# Mutational analysis of a minibinder against the RP505 SIS domain

The target is the SIS domain of the uncharacterized protein RP505 from *Rickettsia prowazekii*.

Target sequence: IIEFLLSFKGRIILTGIGKSGYIARKIAASFSSTGMPSFYLHPAEASHGDLGMITRNDLVMMLSNSGETKELFNIIEYCNNSSIKIAAMTMNKNSTLAKRSDFLLKIPECQEASLIGTPTISSLIMLSLGDAIMTVIHEERGF

Starting binder sequence: GMIEKKLKSLKKEFKKEQKIMKNWIKEQEKELKKQGVSPRYVKLFMRYLENVLKNFKKDQKEEYKKVVKILKKKKKKKK

Predicted structure:
């Protein structure tokens, strides 16, 4: 994915539901703050005609711990049928999302131990991965 | 007692999470090298993730201290 993004001129569209949706929103804001065009697309809103906003010049990054989040399936099918590249953040390399994606960002399987308001380890890993990618791309583009 | 047992369990879970993150970070380095990412970008990516792990360990220490304080406060209220 890093090599792809180094020469990439398009937009990064992030999507996910629930906790993954909040993480996706934060990653999109992080990319946008560094000058890389990025935004969040809610899966339910995509079903009401917003899929047409996604073009071949975009990369769609999809966050799903299980890789089987049903709300994402319409976007996956649209991207596959339109030759739009998908990057998956998931714990399950054998999931529907992983198998249908062009890039796999594998997240470790883990249980949550936090007792007081701290981010879960899976949330931290997803956020950190997004920010690490952003940091590398931002450094390459320089000033 | 029961408080000490709960604190041991929490500390054990924090160490388990640190190990999961550390191993995942190592796998990212291997994956980047396998994909042919330049050594400069691999080093930058890894430096960011190692700093995240460092801060995560620090945050776990602070949470542990807060839990200890809360449990000691509850013990004093029960006499």
């Amino acid at each position: 994915i890093i090599e792809f993004l180094l020469s990439f001129k398009g937009r990064i569209i992030l999507t996910g539901i629930g906790k993954s949706g909040y993480i996706a929103r934060k990653i999109a804001a992080s990319f946008s703050s560094t000058g890389m065009p990025s935004f969040y697309l809610h899966p339910a809103e995509a079903s009401h005609g917003d899929l047409g906003m996604i073009t071949r010049n975009d990369l769609v990054m999809m966050l799903s711990n299980s890789g089987e989040t049903k709300e994402l399936f319409n976007i996956i099918e649209y991207c596959n049928n339109s030759s739009i590249k998908i990057a998956a953040m998931t714990m399950n390399k054998n999931s529907t999302l992983a198998k249908r994606s062009d890039f796999l960002l594998k997240i470790p399987e883990c249980q949550e131990a936090s007792l007081i308001g701290t981010p879960t380890i899976s949330s931290l890993i997803m956020l950190s991965l997004g920010d690490a990618i952003m940091t590398v791309i931002h450094e390459e583009r320089g000033f | 007692g029961m408080i000490e047992k709960k604190l041991k369990s929490l500390k054990k879970e924090f160490k388990k999470e640190q190990k999961i993150m550390k191993n995942w970070i190592k796998e990212q380095e291997k994956e980047l090298k396998k994909q042919g990412v330049s050594p400069r970008y691999v080093k930058l990516f890894m430096r960011y993730l190692e700093n995240v792990l460092k801060n995560f360990k620090k945050d776990q220490k602070e949470e542990y201290k807060k839990v200890v304080k809360i449990l000691k406060k509850k013990k004093k209220k029960k006499k």

All structures and mutational effects described here come from computational prediction of the interface, not from measurement.

## 1. K6F, K16R, M21F and Y41R

In the starting binder, the first parent, K6 and K16 of helix 1 make no stable target contact, while M21 lies against target I121, L124 and I125. Y41, in helix 2, touches target L6 and V136 and hydrogen-bonds to E140.

The mutant comes out ahead in the prediction and becomes the parent. R41 forms salt bridges with target E3 and E140, F21 covers target L124 and I125, R16 hydrogen-bonds to the backbone of target Q111, and F6 grazes target L115. Binder E63 loses its hydrogen bonds to the target. A positive charge plausibly suits the acidic patch, but no single mutation can be credited.

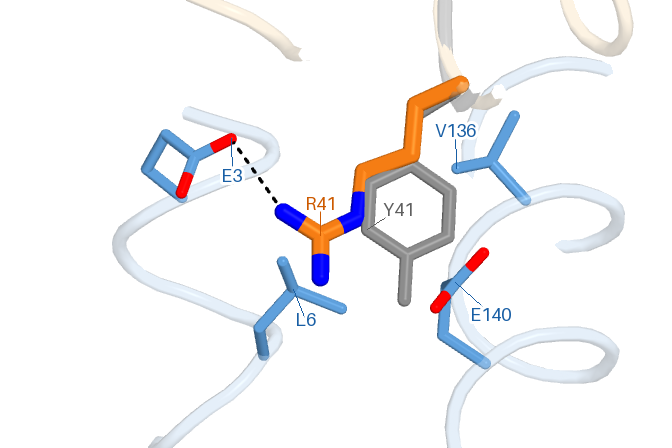
Y41R beside target E3, L6, V136 and E140, with the old side chain gray, the new one orange and target residues blue. Dashes in these pictures mark polar contacts in a single prediction; a bond that most other predictions lack is treated as absent in the text.

## 2. I20T

Binder I20, in helix 1, rests on target P108, C110 and I121. The prediction places the mutant level with the parent, which is retained. Threonine keeps the contacts with P108 and I121, suggesting that the one with C110 is dispensable.

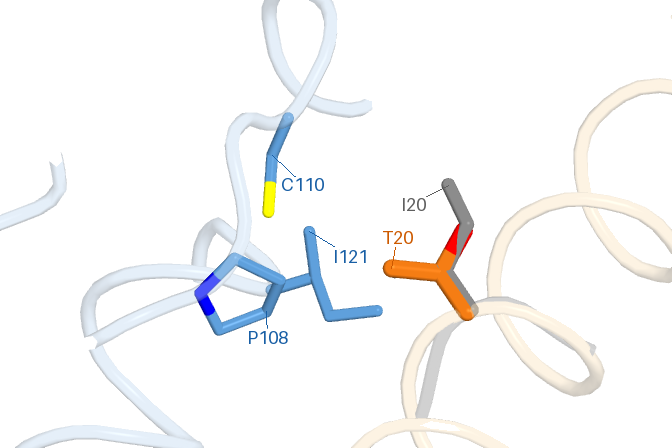
I20T beside target P108, C110 and I121.

## 3. E17W, I20D, F45V and Y48S

Binder E17 hydrogen-bonds to the backbone of target A113 and, like I20, touches target I121. In helix 2, F45 sits among target I2, L129, A132, I133 and V136, and Y48 hydrogen-bonds to target D131. This mutant falls far behind in the prediction. It cannot be placed reliably, perhaps because both helices lose nonpolar surface at once.

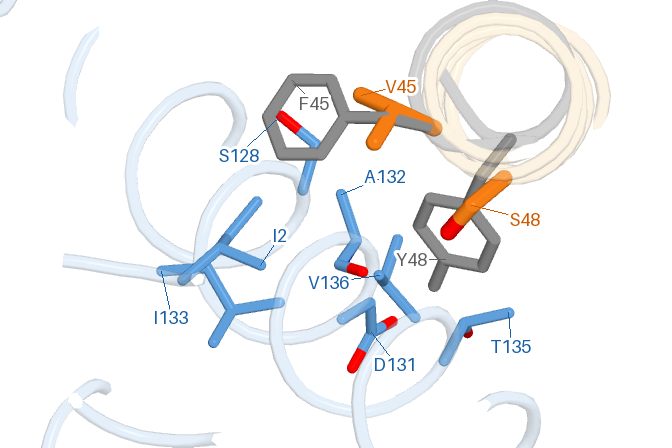
Y48S and F45V near target I2, D131, A132 and V136.

## 4. E17R, I20T, R41L and Y48F

Binder E17 and I20 both touch target I121, R41 pairs with target E3 and E140, and Y48 hydrogen-bonds to target D131. The combination comes out behind. L41 forms no salt bridges, F48 lacks the bonding hydroxyl, and neither R17 nor T20 packs against target I121. The lost polar contacts may outweigh gains elsewhere, including a hydrogen bond from binder Q35 to the backbone of target I1.

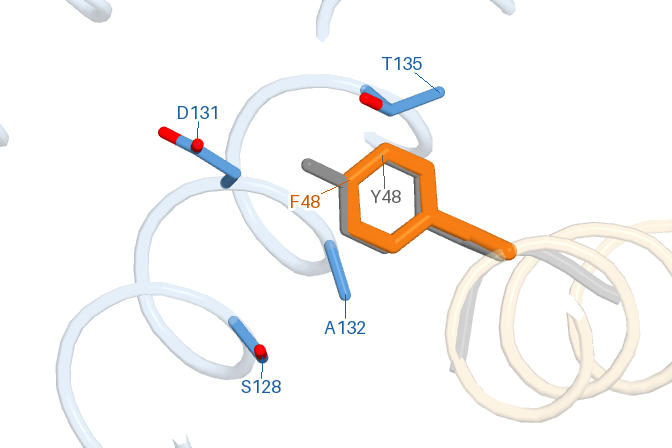
Y48F beside target S128, D131, A132 and T135.

## 5. L44I

Binder L44, in helix 2, lies across target T135, V136 and E139. Its isomer comes out ahead in the prediction, and L44I is carried forward. I44 touches the same residues, so the contacts do not explain the gain, although branching nearer the backbone may fit this surface better.

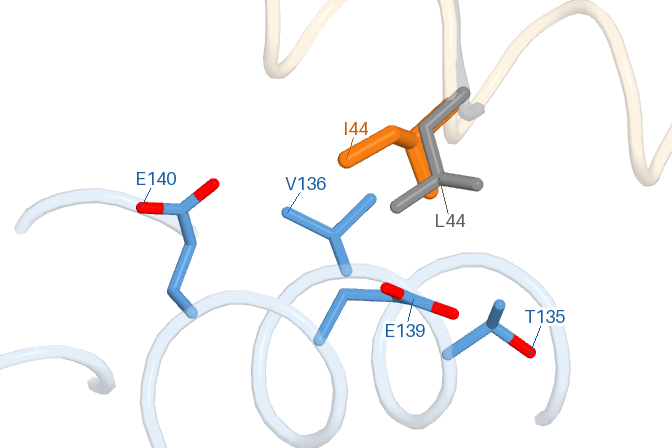
L44I beside target T135, V136, E139 and E140.

## 6. E17V and F56M

In the new parent, E17 touches target I121, and F56 of helix 2 rests on target L124. The prediction puts the double mutant behind. V17 keeps its partner, but M56 only brushes L124, and binder Y48, V52 and E63 lose some packing. Loss of the rigid ring or of the negative charge could be responsible.

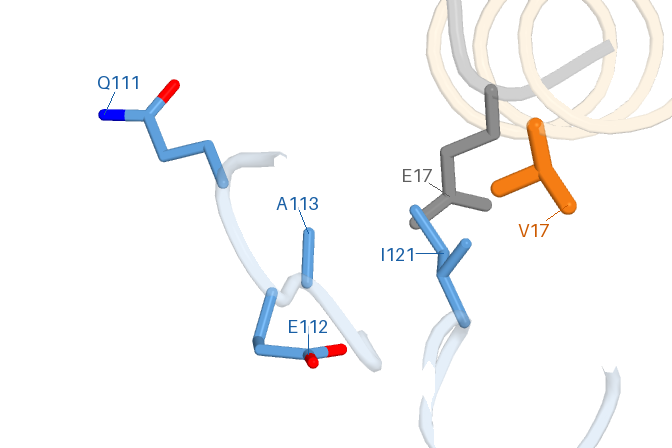
E17V beside target Q111, E112, A113 and I121.

## 7. W24F

Binder W24, in helix 1, covers target P108, I125 and L129 and hydrogen-bonds to the backbone of K106. Mutant and parent come out about even, so tryptophan stays. F24 preserves those nonpolar contacts without the hydrogen bond, implying that packing is the main contribution here.

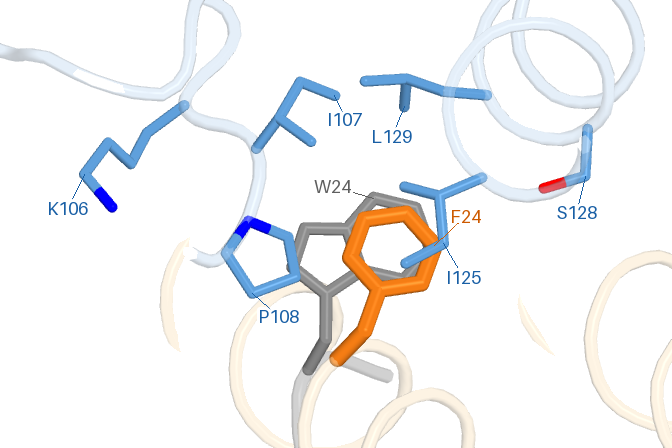
W24F beside target K106, P108, I125 and L129.

## 8. F6Q, L32S, Y48R and F56Y

Binder F6 grazes target L115 and I116, L32 touches target I2, Y48 hydrogen-bonds to target D131, and F56 meets target L124. The mutant comes out far behind. R48 forms a salt bridge with target D131 and Y56 keeps its partner, but Q6 and S32 disengage and binder L10 leaves target L115. The new charge pair apparently cannot offset the lost hydrophobic contacts.

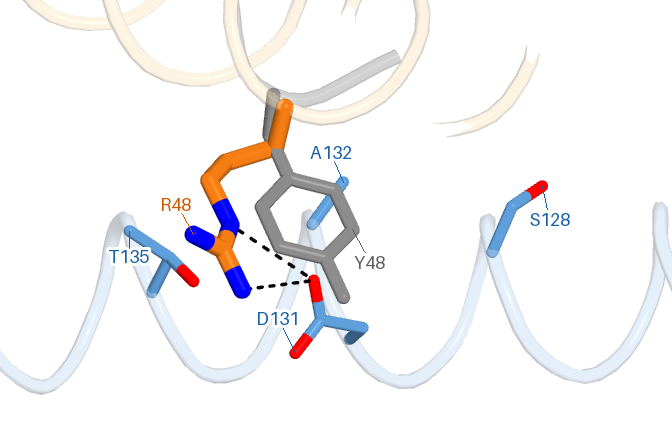
Y48R beside target S128, D131, A132 and T135.

## 9. E13Q

Binder E13, in helix 1, lightly contacts target Q111 and A113. Removing its charge leaves the prediction essentially unchanged, and the parent stands. Q13 settles against target L115, so the charge seems unnecessary in this parent.

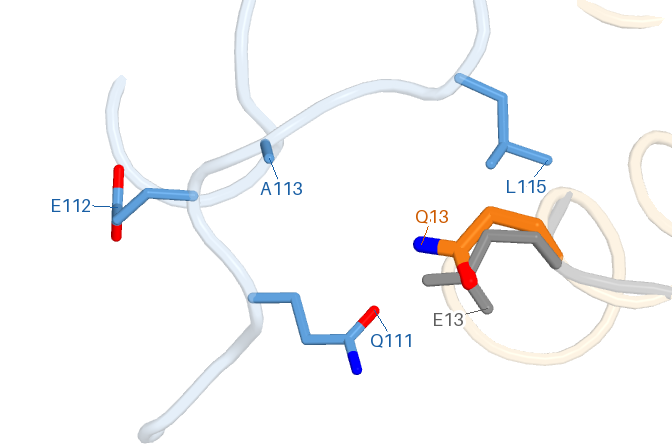
E13Q beside target Q111, E112, A113 and L115.

## 10. Q35Y

Binder Q35, near the end of helix 1, only skims target I1. The mutant lands far behind in the prediction. Y35 finds no lasting partner, binder L32 loses target I2, and binder Y48 loses target T135. These modest changes do not readily explain so large an effect.

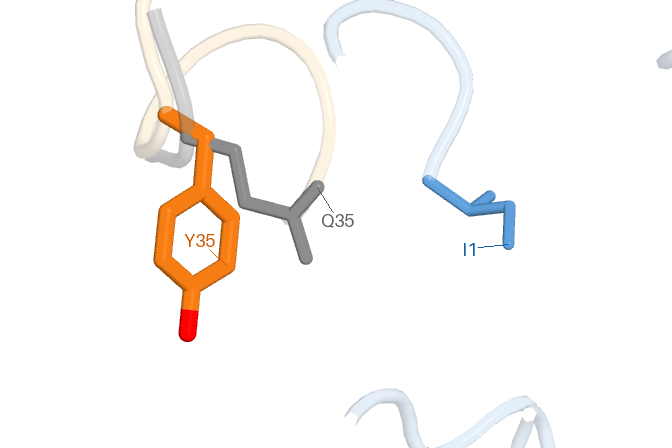
Q35Y beside target I1.

## 11. F6Y, E17Q, I20N and L49K

Binder F6 brushes target L115 and I116, E17 and I20 share target I121, and L49 of helix 2 sits on target S128 and A132. The prediction leaves this mutant far behind. No dependable binding geometry emerges. Placing a lysine charge where leucine packs is one plausible cause, though it is not tested alone.

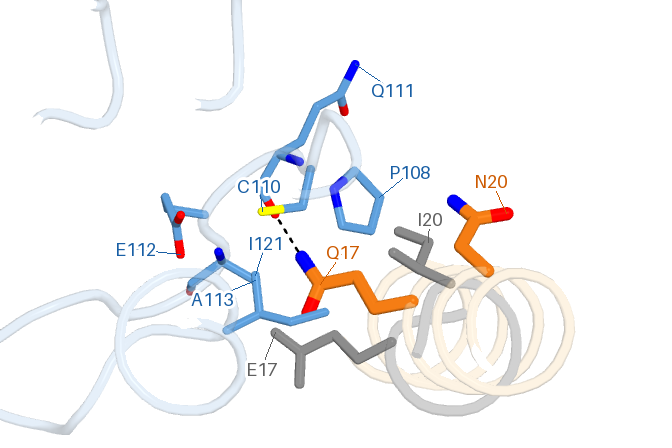
E17Q and I20N near target P108, C110, A113 and I121.

## 12. R16S and I44S

Binder R16 has only marginal contact with target Q111, whereas I44 lies against target T135, V136 and E139. The serine pair comes out far behind. Its position on the target is uncertain. Losing the nonpolar bulk of I44 seems the likelier cause, but R16S may contribute.

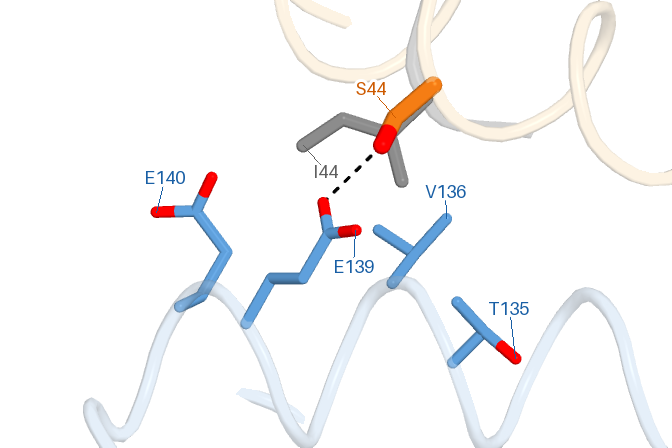
I44S beside target T135, V136, E139 and E140.

## 13. F45V

Binder F45 occupies a hydrophobic patch formed by target I2, L129, A132 and V136. With valine there, the design falls far behind in the prediction. No convincing complex is modelled, probably because valine, though nonpolar, is too short to span the patch.

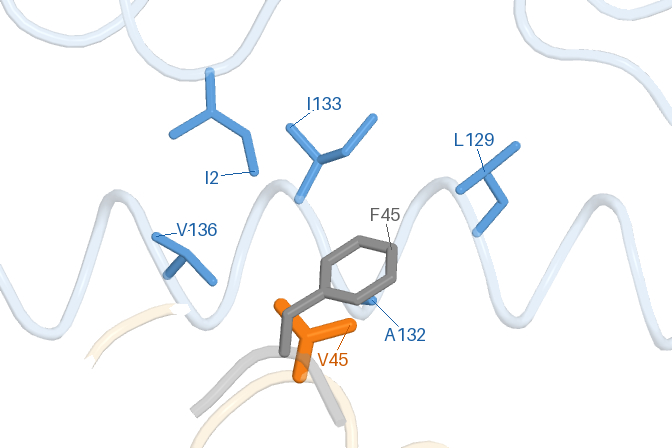
F45V beside target I2, L129, A132, I133 and V136.

## 14. E13F, Q28I, R40Y and L49Q

Binder E13 skims target Q111 and A113, Q28 grazes target K106, R40 pairs with target E140, and L49 rests on target S128 and A132. The mutant comes out behind the parent. The binder shifts, with Q49 hydrogen-bonding to target D131 and W24 to target S128 instead of K106. F13 and I28 gain packing, but Y40 has no stable partner. The lost salt bridge and altered seating may cost more than the new contacts provide.

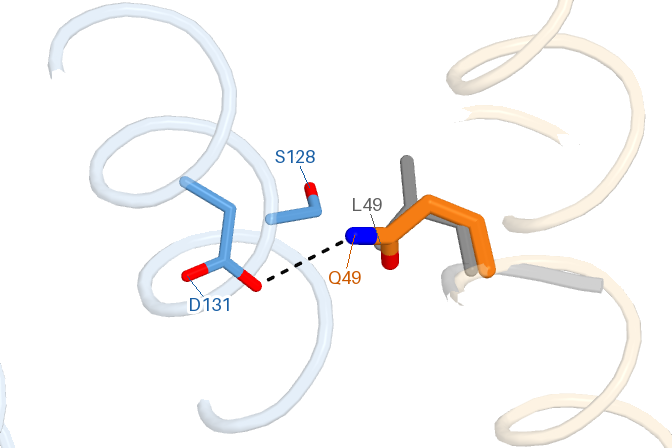
L49Q beside target S128 and D131, with the old binder laid onto the new pose.

## 15. F45L

Leucine replaces the binder ring that contacts target I2, L129, A132 and V136. The prediction puts this mutant far behind. As with valine, the binder has no reliable placement, suggesting that a longer aliphatic chain still cannot substitute for the flat ring.

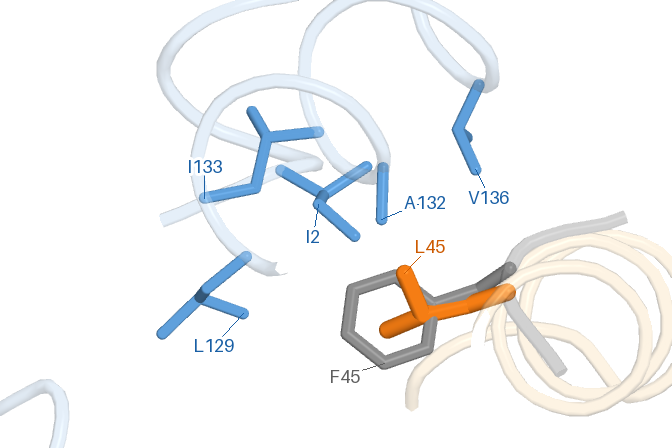
F45L beside target I2, L129, A132, I133 and V136.

## 16. F45W

Tryptophan enlarges the binder's aromatic group against target I2, L129, A132 and V136. The mutant comes out far behind. The complex is again poorly defined, so aromatic character appears insufficient, and the site probably selects for the size and shape of phenylalanine.

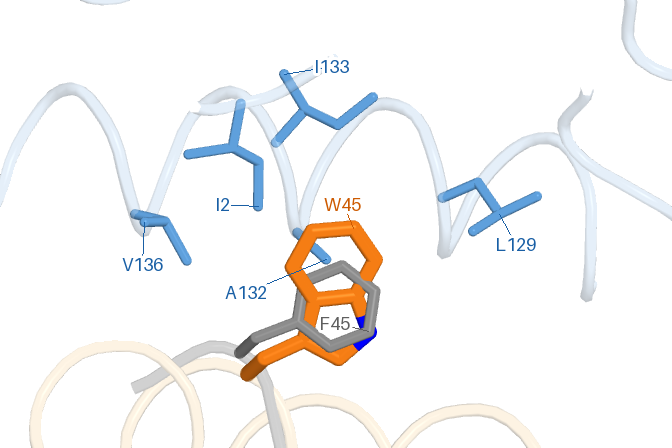
F45W beside target I2, L129, A132, I133 and V136.

## 17. E13V, I20P, V37M and F45A

Binder E13 brushes target Q111 and A113, I20 touches target P108 and I121, loop residue V37 grazes target E3, and F45 fills its hydrophobic patch. This mutant trails far behind in the prediction. No trustworthy arrangement is found. Removing the ring could suffice, given the single mutations at 45, and proline may also disrupt helix 1.

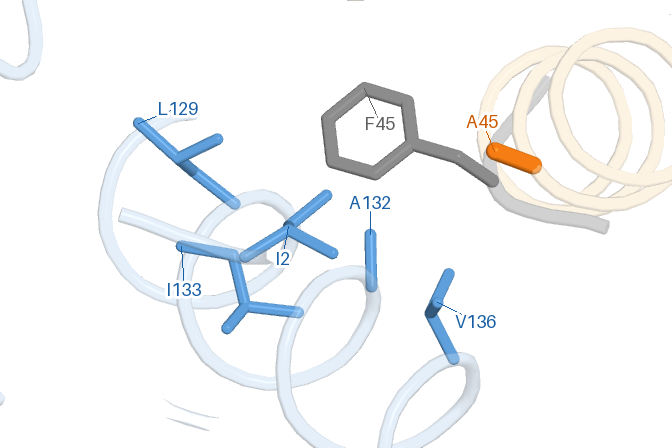
F45A near target I2, L129, A132 and V136, with the mutant laid onto the parent's pose.

## 18. E17D and V37N

Binder E17 touches target I121, while V37, between the helices, just reaches target E3. The mutant comes out ahead in the prediction, and both mutations are kept. D17 still meets target I121, N37 grazes target I2, and binder E13 gains a hydrogen bond to the backbone of target L115, although binder R41 and Y48 lose some packing. The shorter acid may help helix 1 settle against the target loop, but the two mutations are not separated.

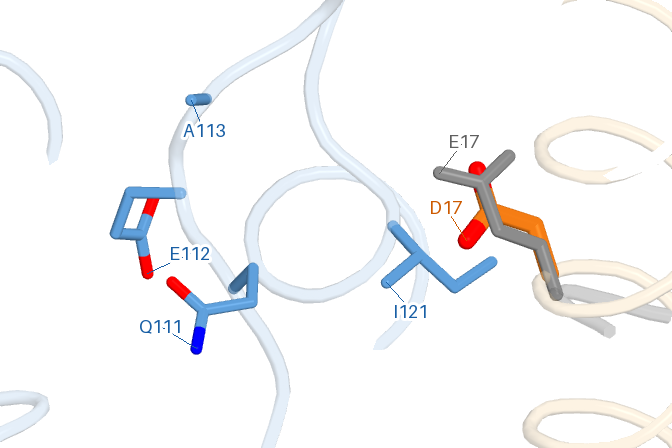
E17D beside target Q111, E112, A113 and I121.

## The resulting design and the target's preferences

Mutant 18 is the best design overall and comes out far ahead of the start in the prediction, with a confidently modelled interface. It carries K6F, K16R, E17D, M21F, V37N, Y41R and L44I.

Final binder sequence: GMIEKFLKSLKKEFKRDQKIFKNWIKEQEKELKKQGNSPRRVKIFMRYLENVLKNFKKDQKEEYKKVVKILKKKKKKKK

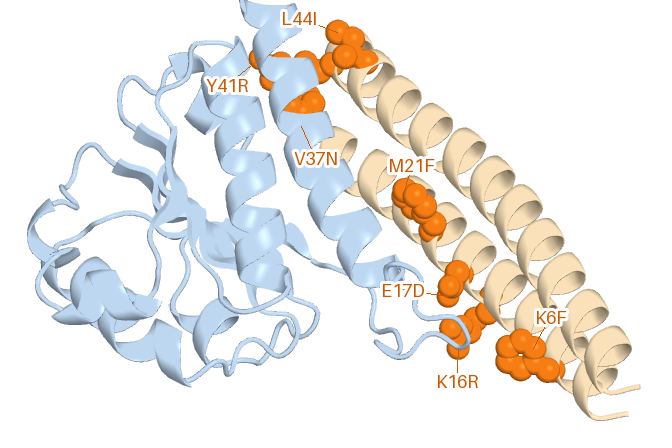
The final complex, with the target pale blue, the binder pale orange and side chains that differ from the start as orange spheres.

The predictions favor a hydrophobic binder face along the target helix from I121 to E140. The clearest preferences are phenylalanine at binder position 45, where valine, leucine and tryptophan each fall far behind, and isoleucine over leucine at 44. Binder F21, L49, V52 and F56 extend this face, while F6, L10 and F14 cover the target loop at L115 and I116. Binder position 24 accepts tryptophan or phenylalanine, 20 tolerates threonine, and 13 tolerates glutamine.

Around this core, the favored design places binder R40 and R41 against target E3, E139 and E140, directs binder Y48 toward target D131, and has aspartate at 17 with asparagine at 37. These preferences rest on combined mutations and are less certain. The predictions argue against resizing F45 or introducing tyrosine at 35 and, more tentatively, against removing the salt bridges or putting polar side chains at 44 and 49.